User: The target is a thioredoxin domain-containing protein from Naegleria: MSAQQAVLDNALLASAQIIEKTIDEKLRELDEMTDDDYMKLKQKRFESLKQKHSLKQEWMQKGHGKVMDVRDAKEFFQHVKDNKYVVVLFYRPSNSYCDIVLSHLQKIAPKHLETLFIKVDGEQCPIVVEHLKIWMMPTIVCIKNGRTDDSIVGLDDLGGANFTTTTLRKKLLGFGVIEREDDE

The starting minibinder is: DAIDALKRGVSRTSDMETTARYFAAALVEARRDPEVYAEIADMQRRFARYNGYDEAYFRRLVEYYMRRQ

Where do they meet?

Advisor: Binder helices 1 and 3 face a site made largely of loops. Binder K7, V10, M43 and F47 surround target W135, while R45 and R49 form salt bridges with target D156. Binder Y50 lies against target Y97, M136 and G154 through D156, and hydrogen-bonds to R92, N95, L155 and D156. Throughout, residues numbered above 69 belong to the target, and the rest to the binder. All structures and outcomes here are computed, with no measured affinity behind them.

User: With the start as the baseline, what does V10->I/R49->F/Y50->D do? V10 touches W135, and the other two engage D156.

Advisor: The predicted effect is strongly negative, and the mutant cannot be placed reliably. Phenylalanine cannot keep the salt bridge, and aspartate puts a like charge near D156, so either may contribute.

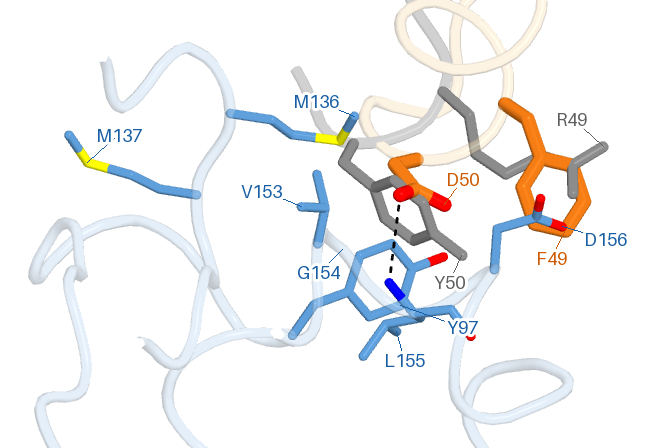
Y50->D/R49->F near target Y97, M136 and D156, with old side chains gray, new ones orange and target residues blue. In every panel, a dashed line is a polar contact in that particular model; the text goes by what most predictions agree on, which may be fewer bonds.

User: And F47->Y/R49->V/Y50->L, all in helix 3? F47 rests on W135, with R49 and Y50 at D156.

Advisor: This also has a large negative predicted effect, leaving the binding mode uncertain. Losing both the arginine's charge and Y50's hydrogen-bonding ring may loosen the hold around D156.

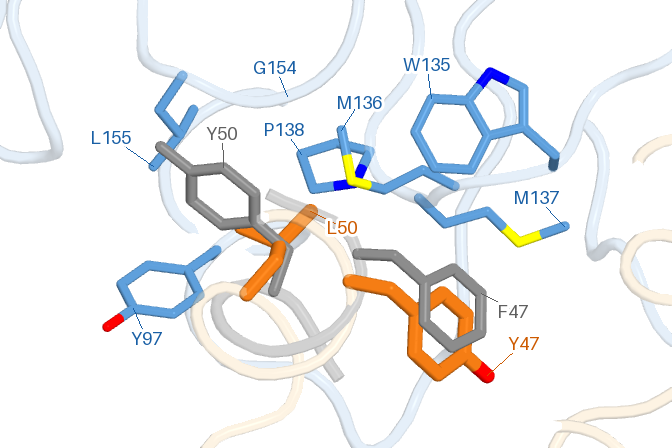
Y50->L/F47->Y beside target Y97, W135 and M136.

User: What about D4->N/F23->M/R46->H/F47->R? D4 grazes K133, F23 in helix 2 has no steady partner, R46 hydrogen-bonds to the V153 backbone, and F47 meets W135.

Advisor: The prediction is sharply negative, with no dependable placement. A charge replacing the aromatic ring beside W135 is one plausible cause.

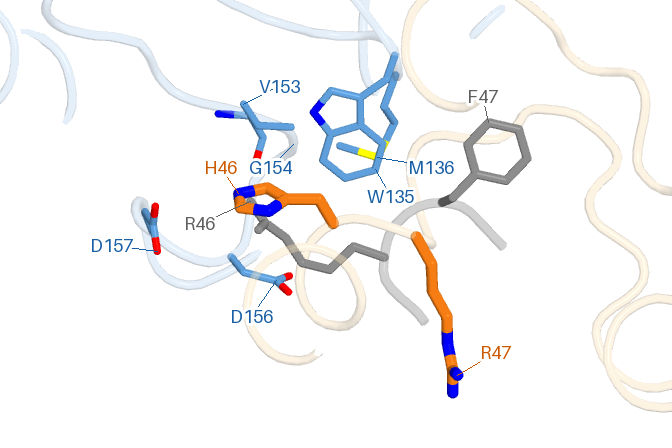
R46->H/F47->R laid onto the baseline pose, near target W135, V153 and D156.

User: K7 and M43 reach W135 from different helices. How does K7->Q/M43->L fare?

Advisor: Its predicted effect is strongly negative, and no clear complex emerges. Long, flexible side chains may fit around the tryptophan better than shorter or branched ones, though neither substitution is tested alone.

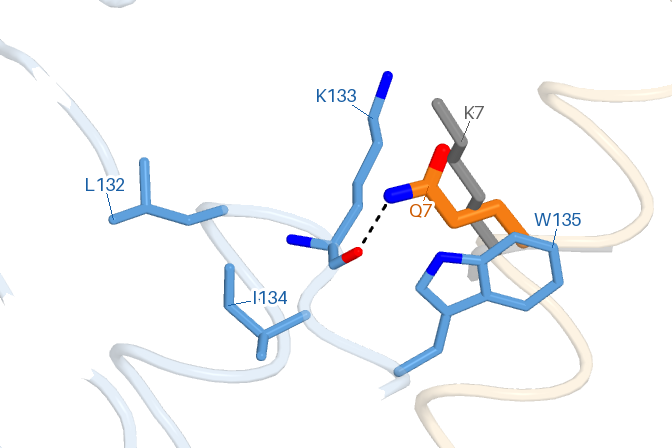
K7->Q beside target K133, I134 and W135.

User: Consider K7->R/Y50->R, which changes a W135 contact and the ring against M136.

Advisor: The result is a large negative predicted effect, without a trustworthy pose. Position 7 keeps its charge, so I suspect the lost tyrosine, whose shape arginine cannot reproduce.

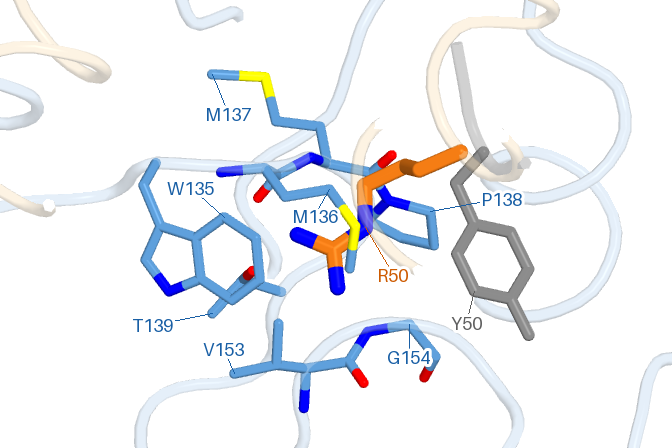
Y50->R overlaid on the baseline pose, near target M136, P138 and G154.

User: What happens with V10->L/R49->K? V10 touches W135, and R49 pairs with D156.

Advisor: The predicted effect is positive, and this mutant becomes the baseline. L10 still meets W135 and K49 keeps the salt bridge, while Y50 stops packing against D156 but retains its hydrogen bonds there. Leucine's longer reach may suit the tryptophan, but the two substitutions cannot be separated.

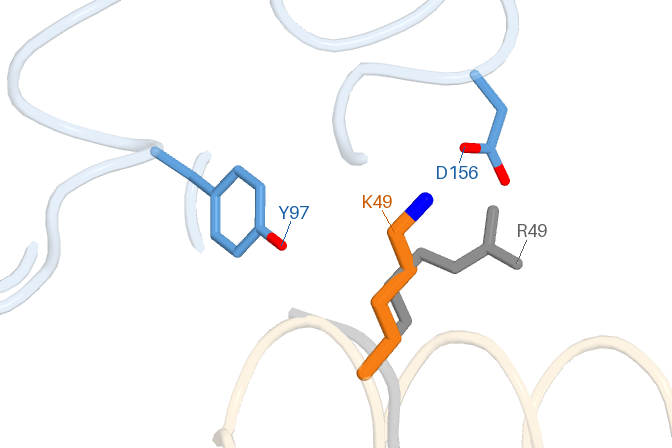
R49->K beside target Y97 and D156.

User: And L10->N/R46->Q/Y50->H? L10 meets W135, R46 now engages both V153 and D156, and Y50 lies along G154 and L155.

Advisor: It comes out strongly negative in the prediction, with its position unresolved. A polar amide beside W135, a lost charge and a smaller ring could each cost something.

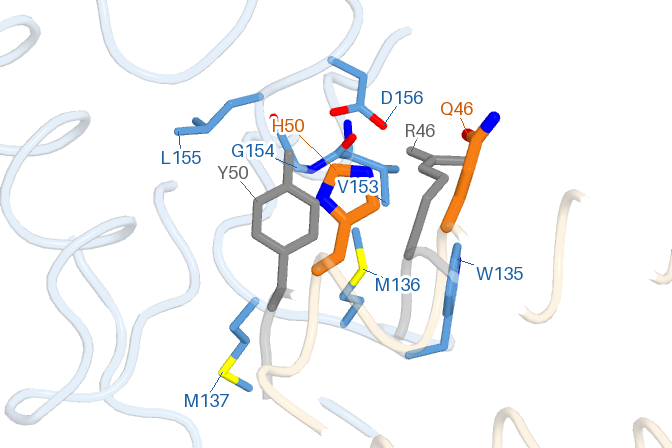
Y50->H/R46->Q laid onto the baseline pose, near target M136, V153 and D156.

User: How about R8->E/L10->I/M43->L/R46->E? R8 sits near the like-charged K133, L10 and M43 flank W135, and R46 pairs with D156.

Advisor: The predicted effect is heavily negative, and no arrangement is convincing. Any relief near K133 may be outweighed by repulsion between E46 and D156, or by a poorer fit around W135.

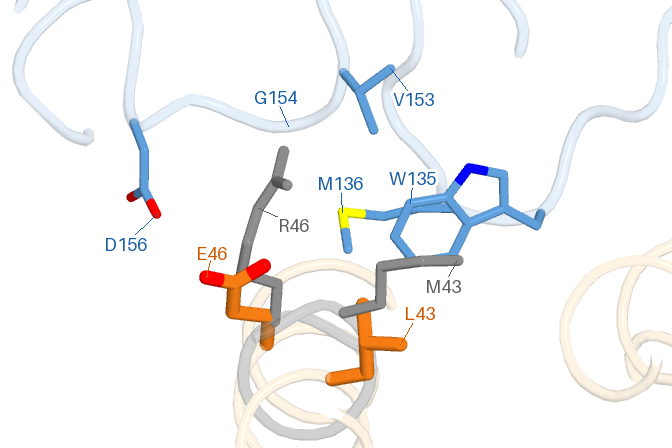
R46->E/M43->L near target W135, M136 and D156.

User: What does S14->D/Y22->H do? Neither S14, in a loop, nor Y22, in helix 2, touches the target consistently.

Advisor: Here the predicted effect is negative. Neither new residue finds a steady partner, although Y50 regains its packing against D156. The contacts do not explain the decline.

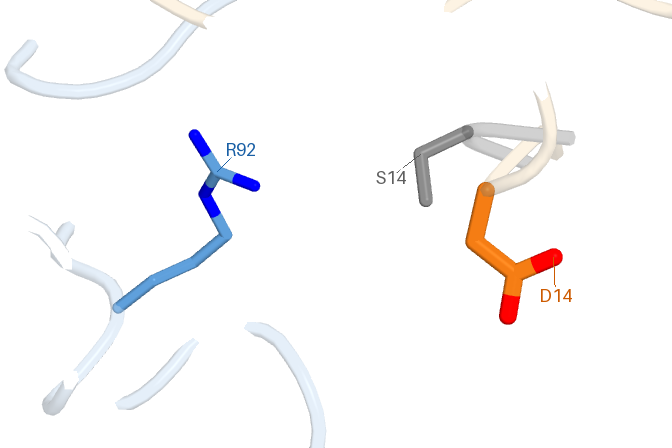
S14->D near target R92.

User: And D4->W/L10->Y/M43->S? D4 brushes K133, and the other two border W135.

Advisor: A strongly negative effect is predicted, with no settled pose. Tyrosine may crowd one side of W135 while the small serine leaves a gap on another.

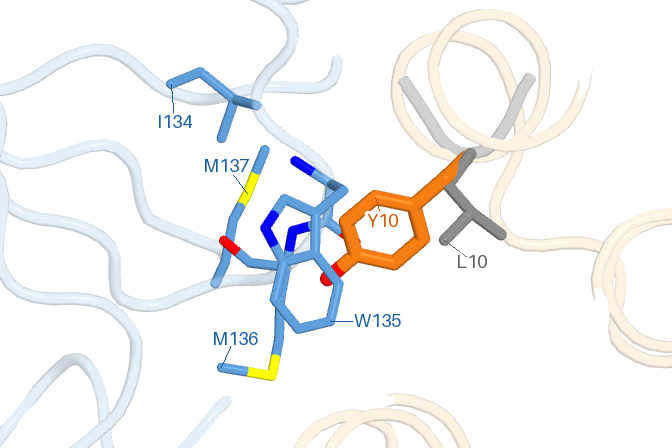
L10->Y overlaid on the baseline pose, beside target I134, W135 and M136.

User: What about S11->G/R31->E/R46->K/Y53->F? S11 lies against V129 and K133, and R46 engages V153 and D156. R31 in helix 2 and Y53 in a loop lack steady target contacts.

Advisor: This mutant has a positive predicted effect, so all four substitutions enter the baseline. K46 trades the arginine's polar contacts for packing against M136. G11 only skims V129, I134 and W135, binder R12 leaves E130, and E31 and F53 remain unengaged. Lysine's hydrocarbon stretch may suit M136, and glycine may let helix 1 settle differently, but neither is isolated.

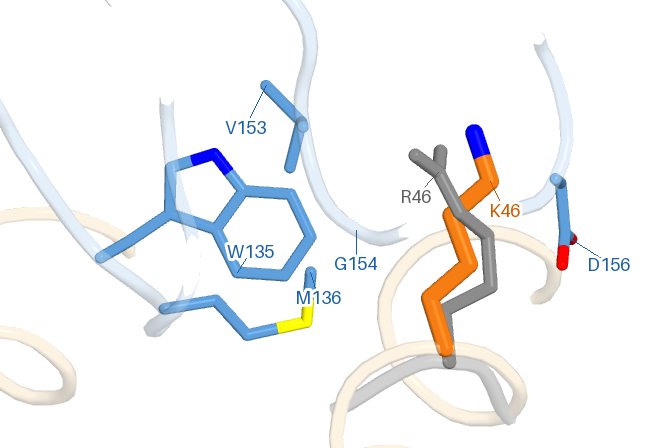
R46->K near target M136, V153 and D156.

User: How does L10->N/F47->I/Y50->F compare? L10 touches W135, F47 now spans W135 and M136, and Y50 hydrogen-bonds to L155 and D156.

Advisor: The predicted effect is strongly negative, and the interface is undefined. Phenylalanine lacks the hydrogen-bonding hydroxyl, and the other substitutions probably thin the nonpolar cover over W135.

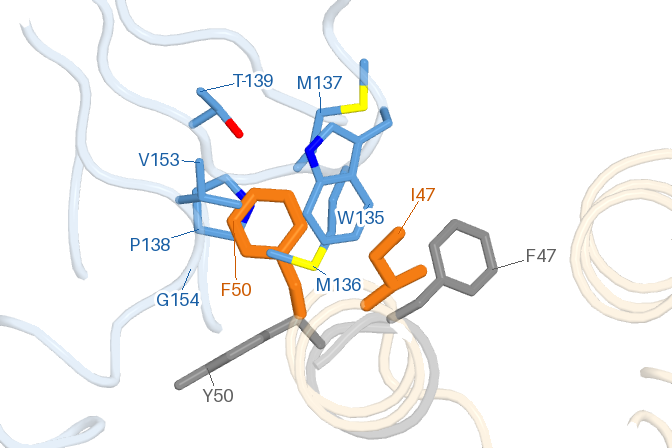
Y50->F/F47->I laid onto the baseline pose, near target W135, M136 and G154.

User: And K7->E/F47->I/Y50->W? K7 and F47 contact W135, and Y50 adjoins M136.

Advisor: Again the prediction is steeply negative, with no reliable docking. Tryptophan may be too bulky for the tyrosine's place, though the charge reversal and the loss of F47's ring could matter as much.

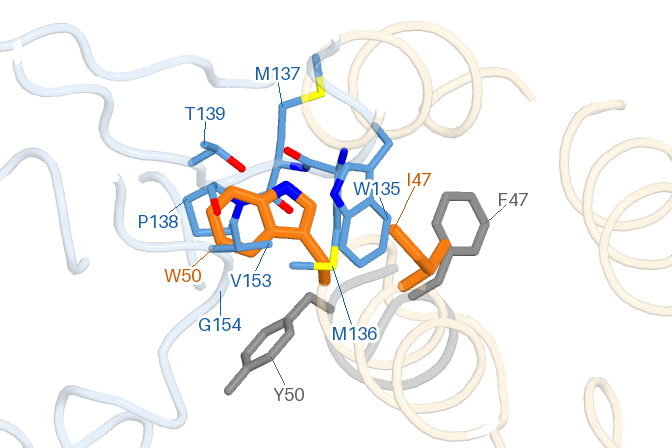
Y50->W/F47->I overlaid on the baseline pose, near target W135, M136 and P138.

User: What follows from D4->E/R12->I in helix 1? D4 now forms a salt bridge with K133, while R12 has no steady partner.

Advisor: The predicted effect is negative, and large. Yet E4 keeps both the packing and the salt bridge with K133, and I12 stays unengaged, so the contacts offer no explanation.

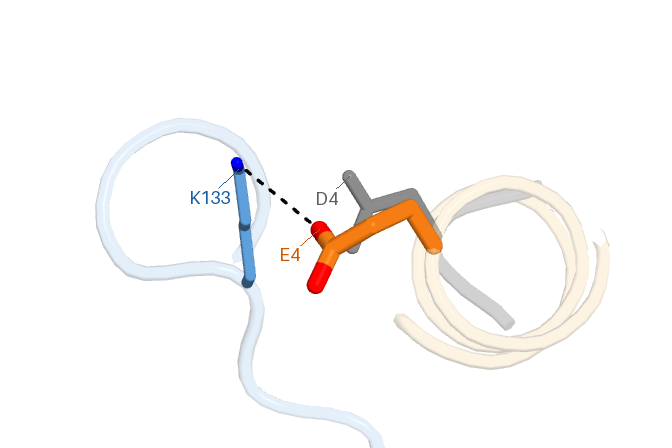
D4->E beside target K133.

User: Consider S14->D/K46->L/F58->Y. S14 just reaches R92, K46 rests on M136, and F58 in helix 4 has no lasting target contact.

Advisor: Together they give a positive predicted effect and are carried into the baseline. D14 nestles against R92 in a salt bridge, L46 covers both W135 and M136, and binder R8 gains contact with E130. Y58 remains unengaged. The charge pair and the added nonpolar contact may both help. However, S14->D formed no bridge in the earlier mutant with Y22->H, so its value may depend on context.

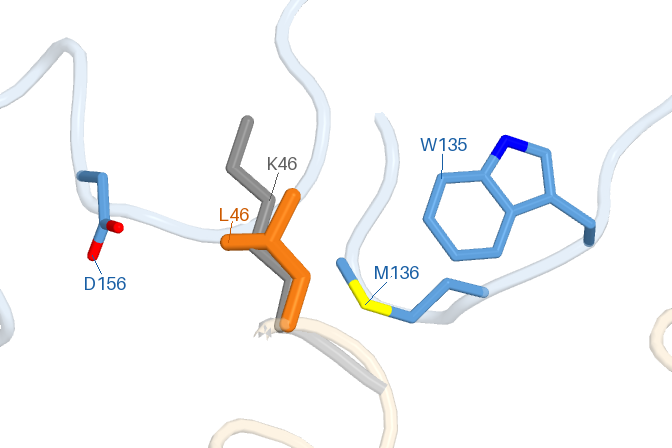
K46->L near target W135, M136 and D156.

User: What about D14->E/L46->W/F47->L? D14 pairs with R92, and L46 and F47 both cover W135 and M136.

Advisor: That is strongly negative in the prediction, leaving no credible placement. Enlarging one residue while shrinking its neighbor may spoil the fit, even though both stay hydrophobic.

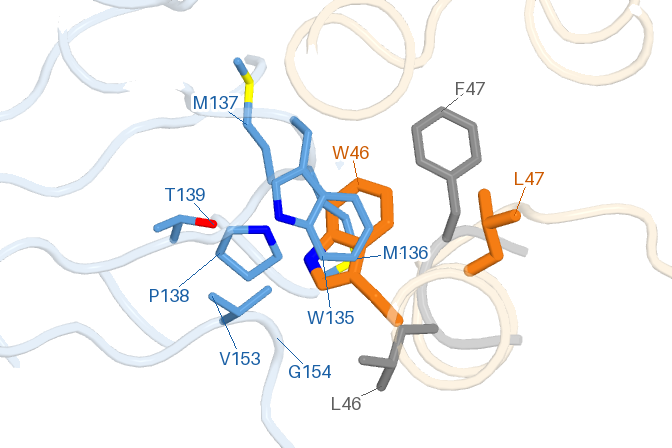
L46->W/F47->L laid onto the baseline pose, beside target W135 and M136.

User: And D14->E/L46->I, changing the same partners of R92 and of W135 and M136, but keeping F47?

Advisor: The predicted effect is again strongly negative, with the pose in doubt. Charge and hydrophobicity are preserved, which points to geometry: glutamate's extra length, isoleucine's branching near the backbone, or both.

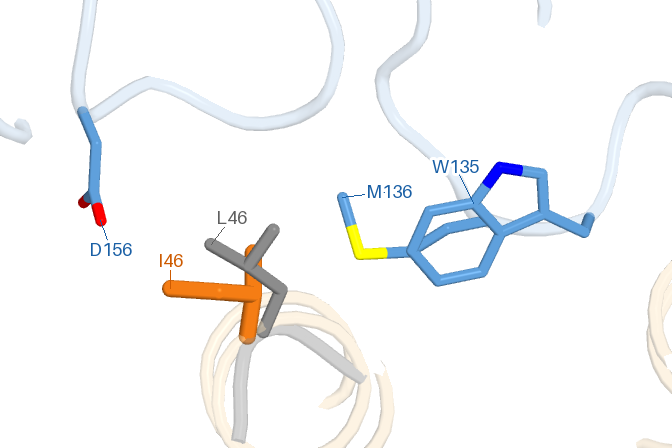
L46->I overlaid on the baseline pose, near target W135, M136 and D156.

User: Which design comes out best overall?

Advisor: The one carrying V10->L/S11->G/S14->D/R31->E/R46->L/R49->K/Y53->F/F58->Y. Against the start, the predicted effect is strongly positive, and the interface is modelled with confidence. Its sequence is: DAIDALKRGLGRTDDMETTARYFAAALVEAERDPEVYAEIADMQRLFAKYNGFDEAYYRRLVEYYMRRQ

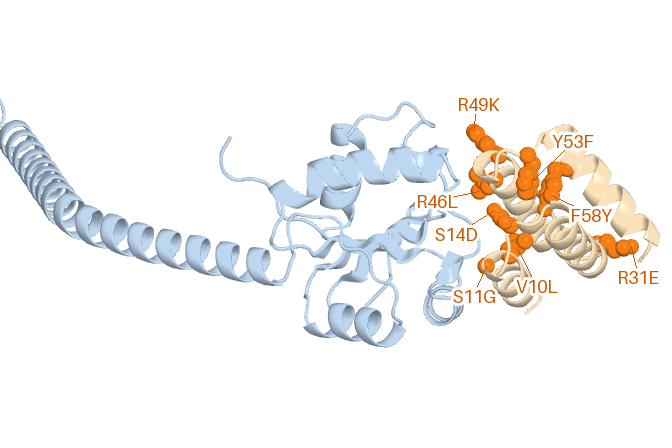
The final complex, with the target pale blue, the binder pale orange and side chains that differ from the start as orange spheres.

User: What does this target want from a binder?

Advisor: The predictions favor a snug, largely nonpolar cradle around target W135: long, flexible K7 and M43, leucines at 10 and 46, and phenylalanine at 47, with L46 and F47 also covering M136. They favor tyrosine at 50, which combines ring packing with hydrogen bonds at L155 and D156. Every mutant replacing K7, M43, F47 or Y50 fares far worse, though always alongside other substitutions.

Around that core, the favored design has complementary charges: aspartates at binder 4 and 14 for target K133 and R92, and basic residues at 45 and 49 for D156. The predictions argue against acids facing D156, and against small polar or oversized residues in the cradle. Even conservative changes, such as aspartate to glutamate or leucine to isoleucine, appear in strongly negative mutants, so length and branching seem to matter along with chemical class.